The target was a DUF2384 domain-containing protein from Azospirillum.

Target sequence: MVELSVSTSDEPVMAVVRMTASIWHDDADAQAWLTAPHPDLGGQRPLDVAEDEGGARLVLRLLDRMIHGLPA

Starting nanobody sequence: EVQLQASGGGLVQPGGSLRLSCAASGIISRIMAMSWYRQAPGKQREVVATIFDDGSTEYQDSVEGRFTISRDMAKNTVYLQMNSLKPEDTAVYFCNALVRTPSLTRYWGQGTQVTVSS

Modelled complex:
Amino acid sequence: MVELSVSTSDEPVMAVVRMTASIWHDDADAQAWLTAPHPDLGGQRPLDVAEDEGGARLVLRLLDRMIHGLPA
Amino acid sequence: EVQLQASGGGLVQPGGSLRLSCAASGIISRIMAMSWYRQAPGKQREVVATIFDDGSTEYQDSVEGRFTISRDMAKNTVYLQMNSLKPEDTAVYFCNALVRTPSLTRYWGQGTQVTVSS
Repeated sequence: MVELSVSTSDEPVMAVVRMTASIWHDDADAQAWLTAPHPDLGGQRPLDVAEDEGGARLVLRLLDRMIHGLPA
Repeated sequence: EVQLQASGGGLVQPGGSLRLSCAASGIISRIMAMSWYRQAPGKQREVVATIFDDGSTEYQDSVEGRFTISRDMAKNTVYLQMNSLKPEDTAVYFCNALVRTPSLTRYWGQGTQVTVSS
């Protein structure tokens, strides 16, 4: 319940943010992807899904499949 | 926004070689990766080889050591050199570009047939 005690390392969402930064090379494009509803996440935004560890793993795996051309 | 033209397919005997070409045009500066896929009759389309914008490459296990993906940056063209071809390599081959749009869009070229048969 301590949402204000956010660690800048090892937070689930931060792993996703770092991966998107390495992919898009543009913070605005990365943010646009993170905040847009995604059909492979049931219409949820990747940023919202990544708020917990399980969701962050799903988003990281989605990104990996997209990059490597693998099926969902 | 990106157009791809694939060519170089054909009929070849087992053990032979072919080189596929994929020329890219349009907004090519945003291409993150270019890949070759193949689809044999009755099978799922599968990724065979990828070259990323940093020059790193990845291969499907079944083709590693036999196929080489490369690019000519001056011509905006990616190649797939296919050596030691086997009948199981018979498929329609497609090139694909992964573009750094906010949605990470993939653009597809037309297929080119590769047939390996005696």

All structures and outcomes were computed rather than measured, with each effect judged by how one predicted interface scored against another.

The first design made the swap R100I in the nanobody's CDR3 (residues are numbered sequentially along each chain). R100 hydrogen-bonded to the backbone of target I23 and lay against W24 and H25. The result was a far poorer predicted binder, with no reliable placement on the target. Isoleucine's side chain is short, branched and unable to donate a hydrogen bond, so it probably replaced neither arginine's reach nor its polar contact.

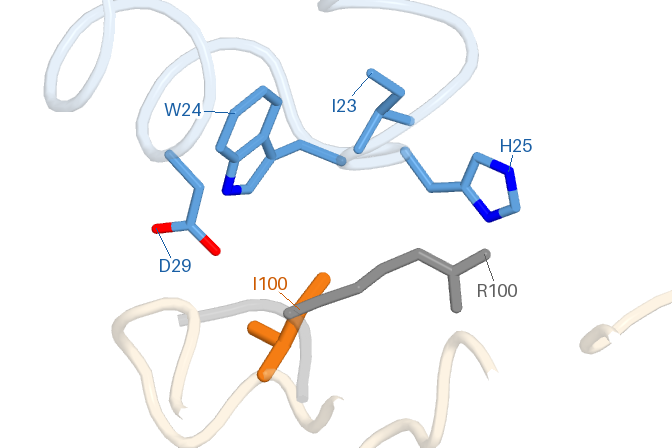
R100I laid onto the earlier pose, with the old side chain gray, the new one orange and target I23, W24, H25 and D29 blue. The close-ups each come from a single predicted structure, whose polar contacts are dashed; a bond that most other predictions lack is treated as absent in the text.

L98T changed a CDR3 leucine that rested on I67, in a target helix. The predicted loss was large, and the binding geometry became uncertain. A smaller, partly polar threonine may have covered the hydrophobic I67 poorly.

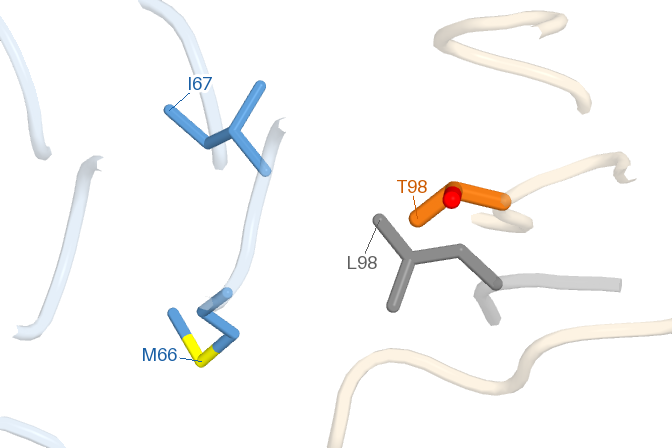
L98T beside target M66 and I67.

L98G removed the same side chain, the one touching target I67, altogether. This design was far inferior by the score and yielded no trustworthy pose. Glycine probably left a gap and loosened the backbone, and both swaps at this position suggested a need for nonpolar bulk.

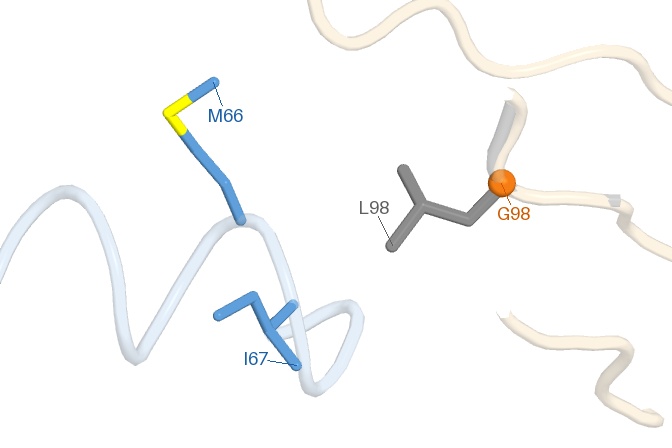
L98G superimposed on the earlier pose, with target M66 and I67.

Farther along CDR3, L104M replaced a leucine nestled against target I23, W24 and M66. It gave a better predicted binder and became the incumbent. Methionine kept the same partners, while binder F52 shifted its contact from target I67 to H68. The unbranched, flexible side chain may have fitted this hydrophobic patch more comfortably, although the contacts alone did not establish why it was favored.

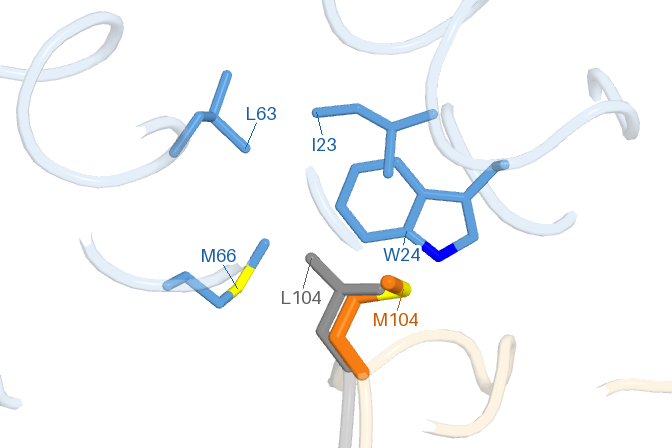
L104M among target I23, W24, L63 and M66.

With M104 carried forward, R30S altered a CDR1 arginine that formed a salt bridge with target D29. The swap was expected to hurt badly, and the nanobody could no longer be placed with confidence. Serine has neither the charge nor the length to make that bridge, which may have helped orient the binder.

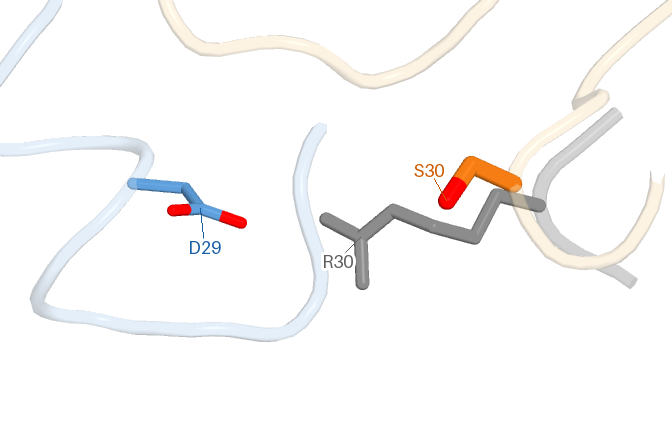
R30S near target D29.

S103F put an aromatic ring on a CDR3 position where serine only grazed target W33 and M66. The outcome was a predicted loss. Phenylalanine merely brushed W33, A36 and M66, and the backbone hydrogen bond from binder P102 to target W24 disappeared. The added bulk apparently disturbed the neighboring loop without finding much packing in return.

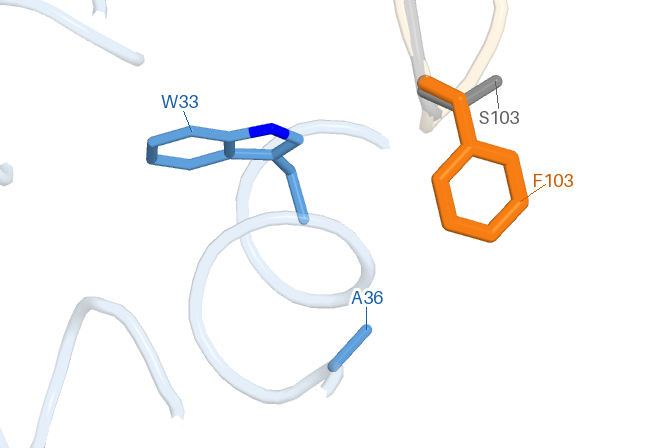
S103F with target W33 and A36.

R100H placed histidine where arginine bonded to the target's I23 backbone and leaned on W24 and H25. By the score it was far inferior to the incumbent, and no dependable arrangement emerged. Histidine can donate a hydrogen bond, but its compact, mostly neutral ring probably could not stand in for a long cation.

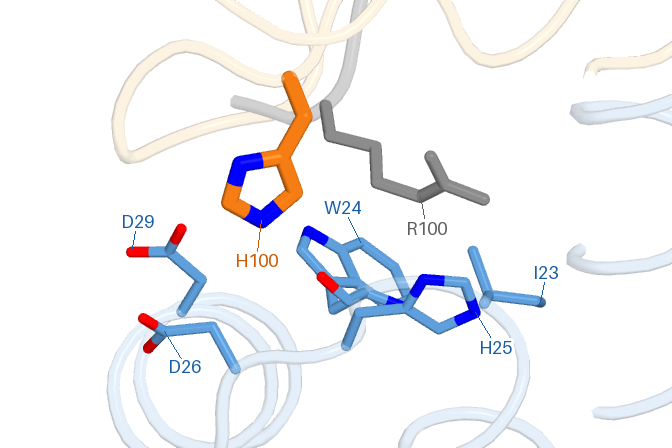
R100H overlaid on the earlier pose, with target I23, W24, H25, D26 and D29.

In CDR2, F52N exchanged the phenyl ring lying against target H68 for a small amide. A large predicted loss followed, leaving the pose in doubt. Asparagine likely offered too little nonpolar surface to this part of the target helix.

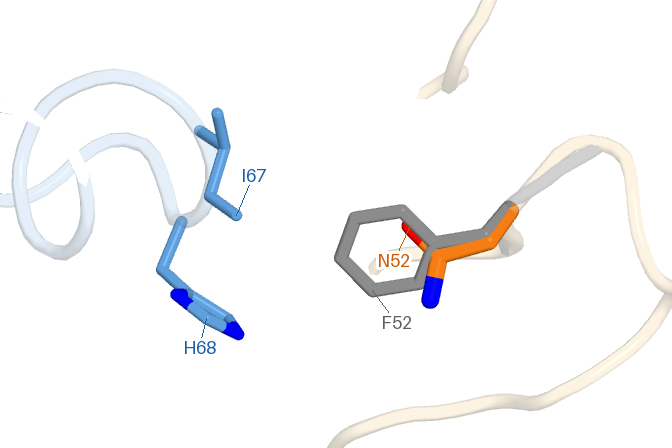
F52N mapped onto the earlier pose, beside target I67 and H68.

E58D shortened a CDR2 glutamate that both hydrogen-bonded to target H68 and pressed against it. The swap was a predicted gain, and D58 joined M104 in the incumbent. Aspartate stayed against H68 but gave up the hydrogen bond. Elsewhere, framework V47 gained contact with target G69, and binder F52 recovered I67. The shorter acid may have let the surrounding surface settle closer, with better packing outweighing the lost bond.

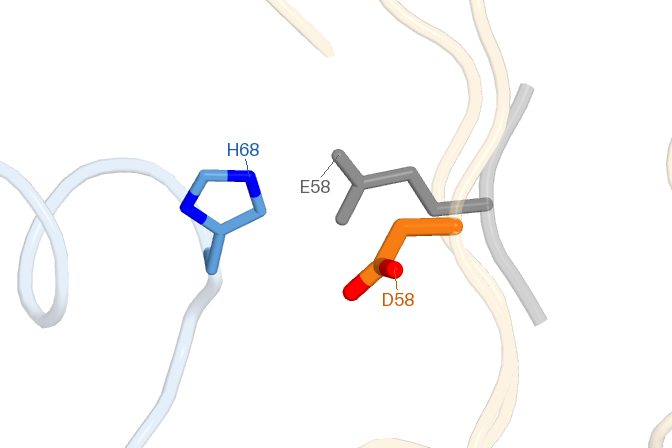
E58D next to target H68.

On that background, R100N substituted an amide for the arginine that engaged the target's I23 backbone, W24 and H25. This was a much poorer predicted binder. Asparagine hydrogen-bonded to the backbones of I23 and H25 and to the H25 side chain, and it still lay against H25. However, it no longer packed against W24, and binder M32 and F52 both lost target I67. The new hydrogen bonds seemingly could not repay the loss of packing across the interface.

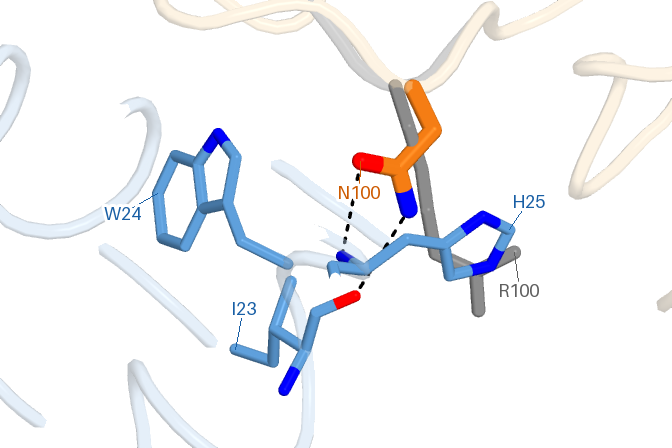
R100N with target I23, W24 and H25.

F52H changed the ring that now spanned target I67 and H68 into an imidazole. The design ranked far inferior by the score, with no well-defined binding mode. Aromatic character alone appeared insufficient, perhaps because the smaller, more polar histidine was a poor partner for I67.

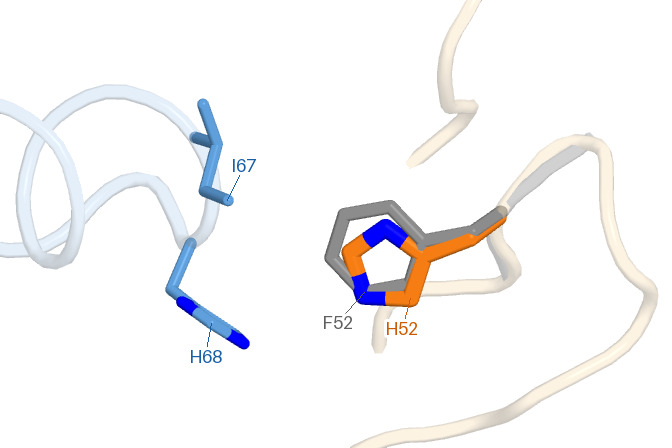
F52H laid over the earlier pose, near target I67 and H68.

R100A cut back to a methyl group the arginine that reached the backbone of target I23 and the rings of W24 and H25. It was expected to hurt severely, and its position on the target was unresolved. Alanine presumably gave up both the hydrogen bond and most of the packing surface.

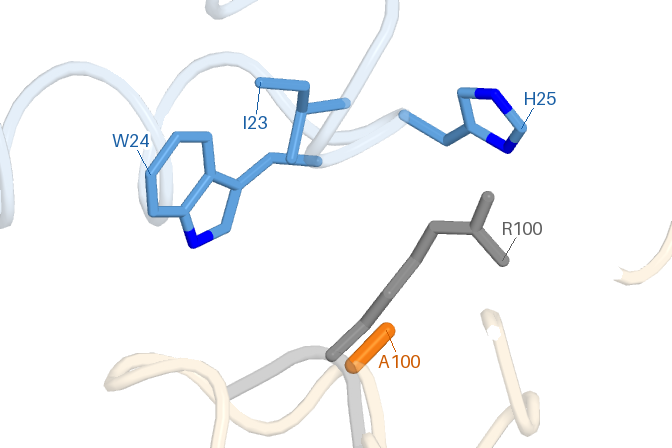
R100A placed on the earlier pose, with target I23, W24 and H25.

F52K introduced lysine in place of the ring covering target I67 and H68. The predicted loss was large, and no credible pose resulted. A flexible, charged chain probably could not mimic a flat hydrophobic face, in keeping with the other polar replacements here.

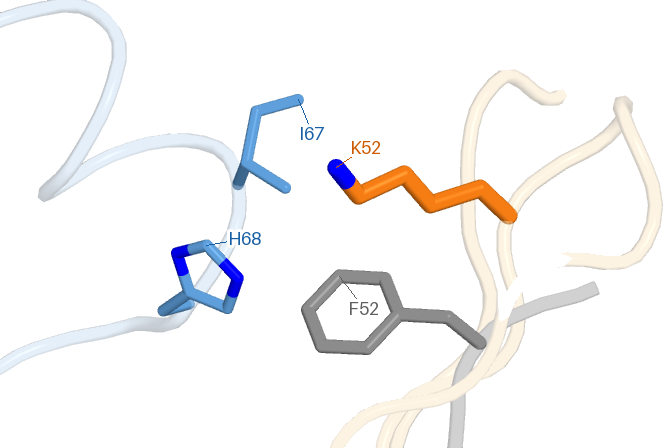
F52K beside target I67 and H68.

S103L enlarged the serine that, in this incumbent, made only glancing contact with target W33. It produced a far poorer predicted binder whose placement was uncertain. So faint an original contact did not explain the drop, although the leucine and phenylalanine results together suggested that this part of CDR3 tolerated hydrophobic bulk poorly.

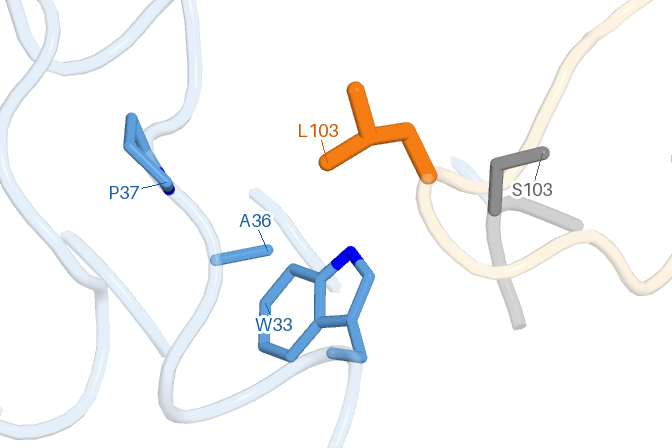
S103L near target W33, A36 and P37.

T50V traded a hydroxyl for a methyl group on a CDR2 threonine that only skimmed target H68. The design was far inferior by the score and lacked a convincing pose. The contacts gave no clear reason. Since valine is nearly the same shape, the hydroxyl may have mattered to the local structure or solvation.

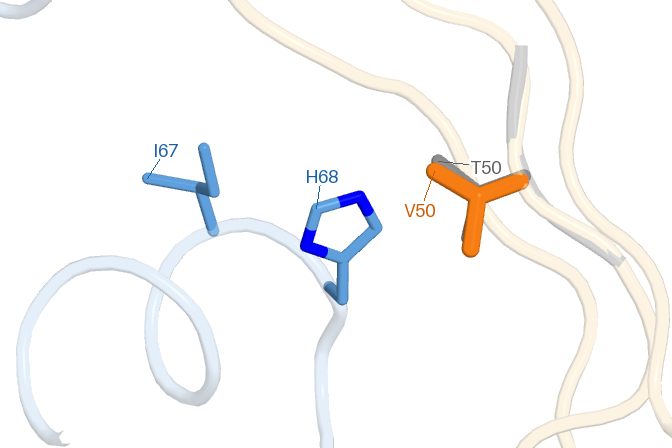
T50V superimposed on the earlier pose, with target I67 and H68.

P102A replaced a CDR3 proline that sat against target D29 and hydrogen-bonded through its backbone to W24. The swap brought a large predicted loss. Alanine retained both interactions, so the contacts did not account for it. Proline's ring might have held the loop in a shape suited to the target.

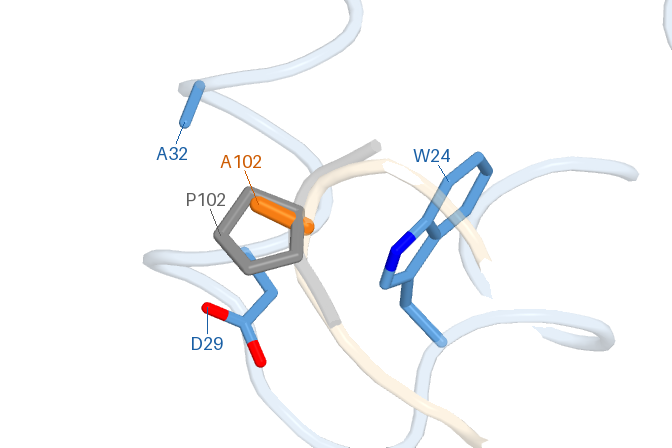
P102A with target W24, D29 and A32.

T50D put an acid in place of the threonine at the fringe of target H68. It made a much poorer predicted binder, which could not be positioned reliably. A charge may have been costly to bury, but neutral valine had also fared badly, so the position perhaps depended on threonine's combination of branching and a hydroxyl.

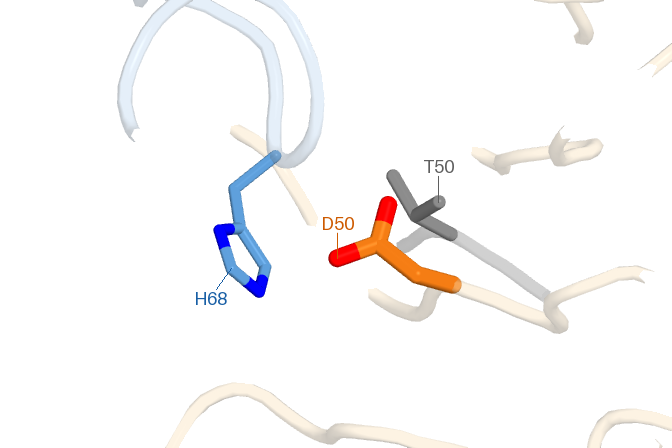
T50D beside target H68.

The best design overall carried L104M and E58D. It was a far better predicted binder than the starting nanobody, and its interface was modelled with moderate confidence.

Final nanobody sequence: EVQLQASGGGLVQPGGSLRLSCAASGIISRIMAMSWYRQAPGKQREVVATIFDDGSTDYQDSVEGRFTISRDMAKNTVYLQMNSLKPEDTAVYFCNALVRTPSMTRYWGQGTQVTVSS

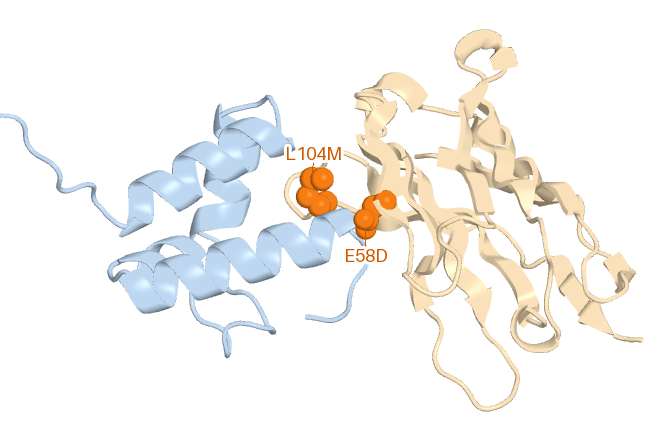
The whole final complex, with the target pale blue, the binder pale orange and the side chains changed by L104M and E58D as orange spheres.

For this target, the predictions favored hydrophobic cover over the helical residues I23, W24, M66 and I67, bordered by well-placed polar contacts. On the binder, that meant flexible methionine at 104, leucine's bulk at 98 and a phenyl ring at 52, with M32 also packing against target I23 and I67. Long, cationic arginines were preferred at 100, for the target's I23 backbone, W24 and H25, and at 30, opposite D29. Near target H68, the shorter aspartate was favored at 58 and threonine at 50, while CDR3 did best with proline at 102 and a small serine at 103.

Other binder residues contributed contacts but were never varied. Y37 and V47 met target G69, the T101 backbone bonded to W24, and R106 bonded to the backbones of M66 and I67.

The predictions argued against shortening either R30 or R100, shrinking L98, making 52 polar, adding hydrophobic bulk at 103, or replacing P102 and T50 on the assumption that their side chains did little. They also cautioned against pursuing extra hydrogen bonds at the expense of packing.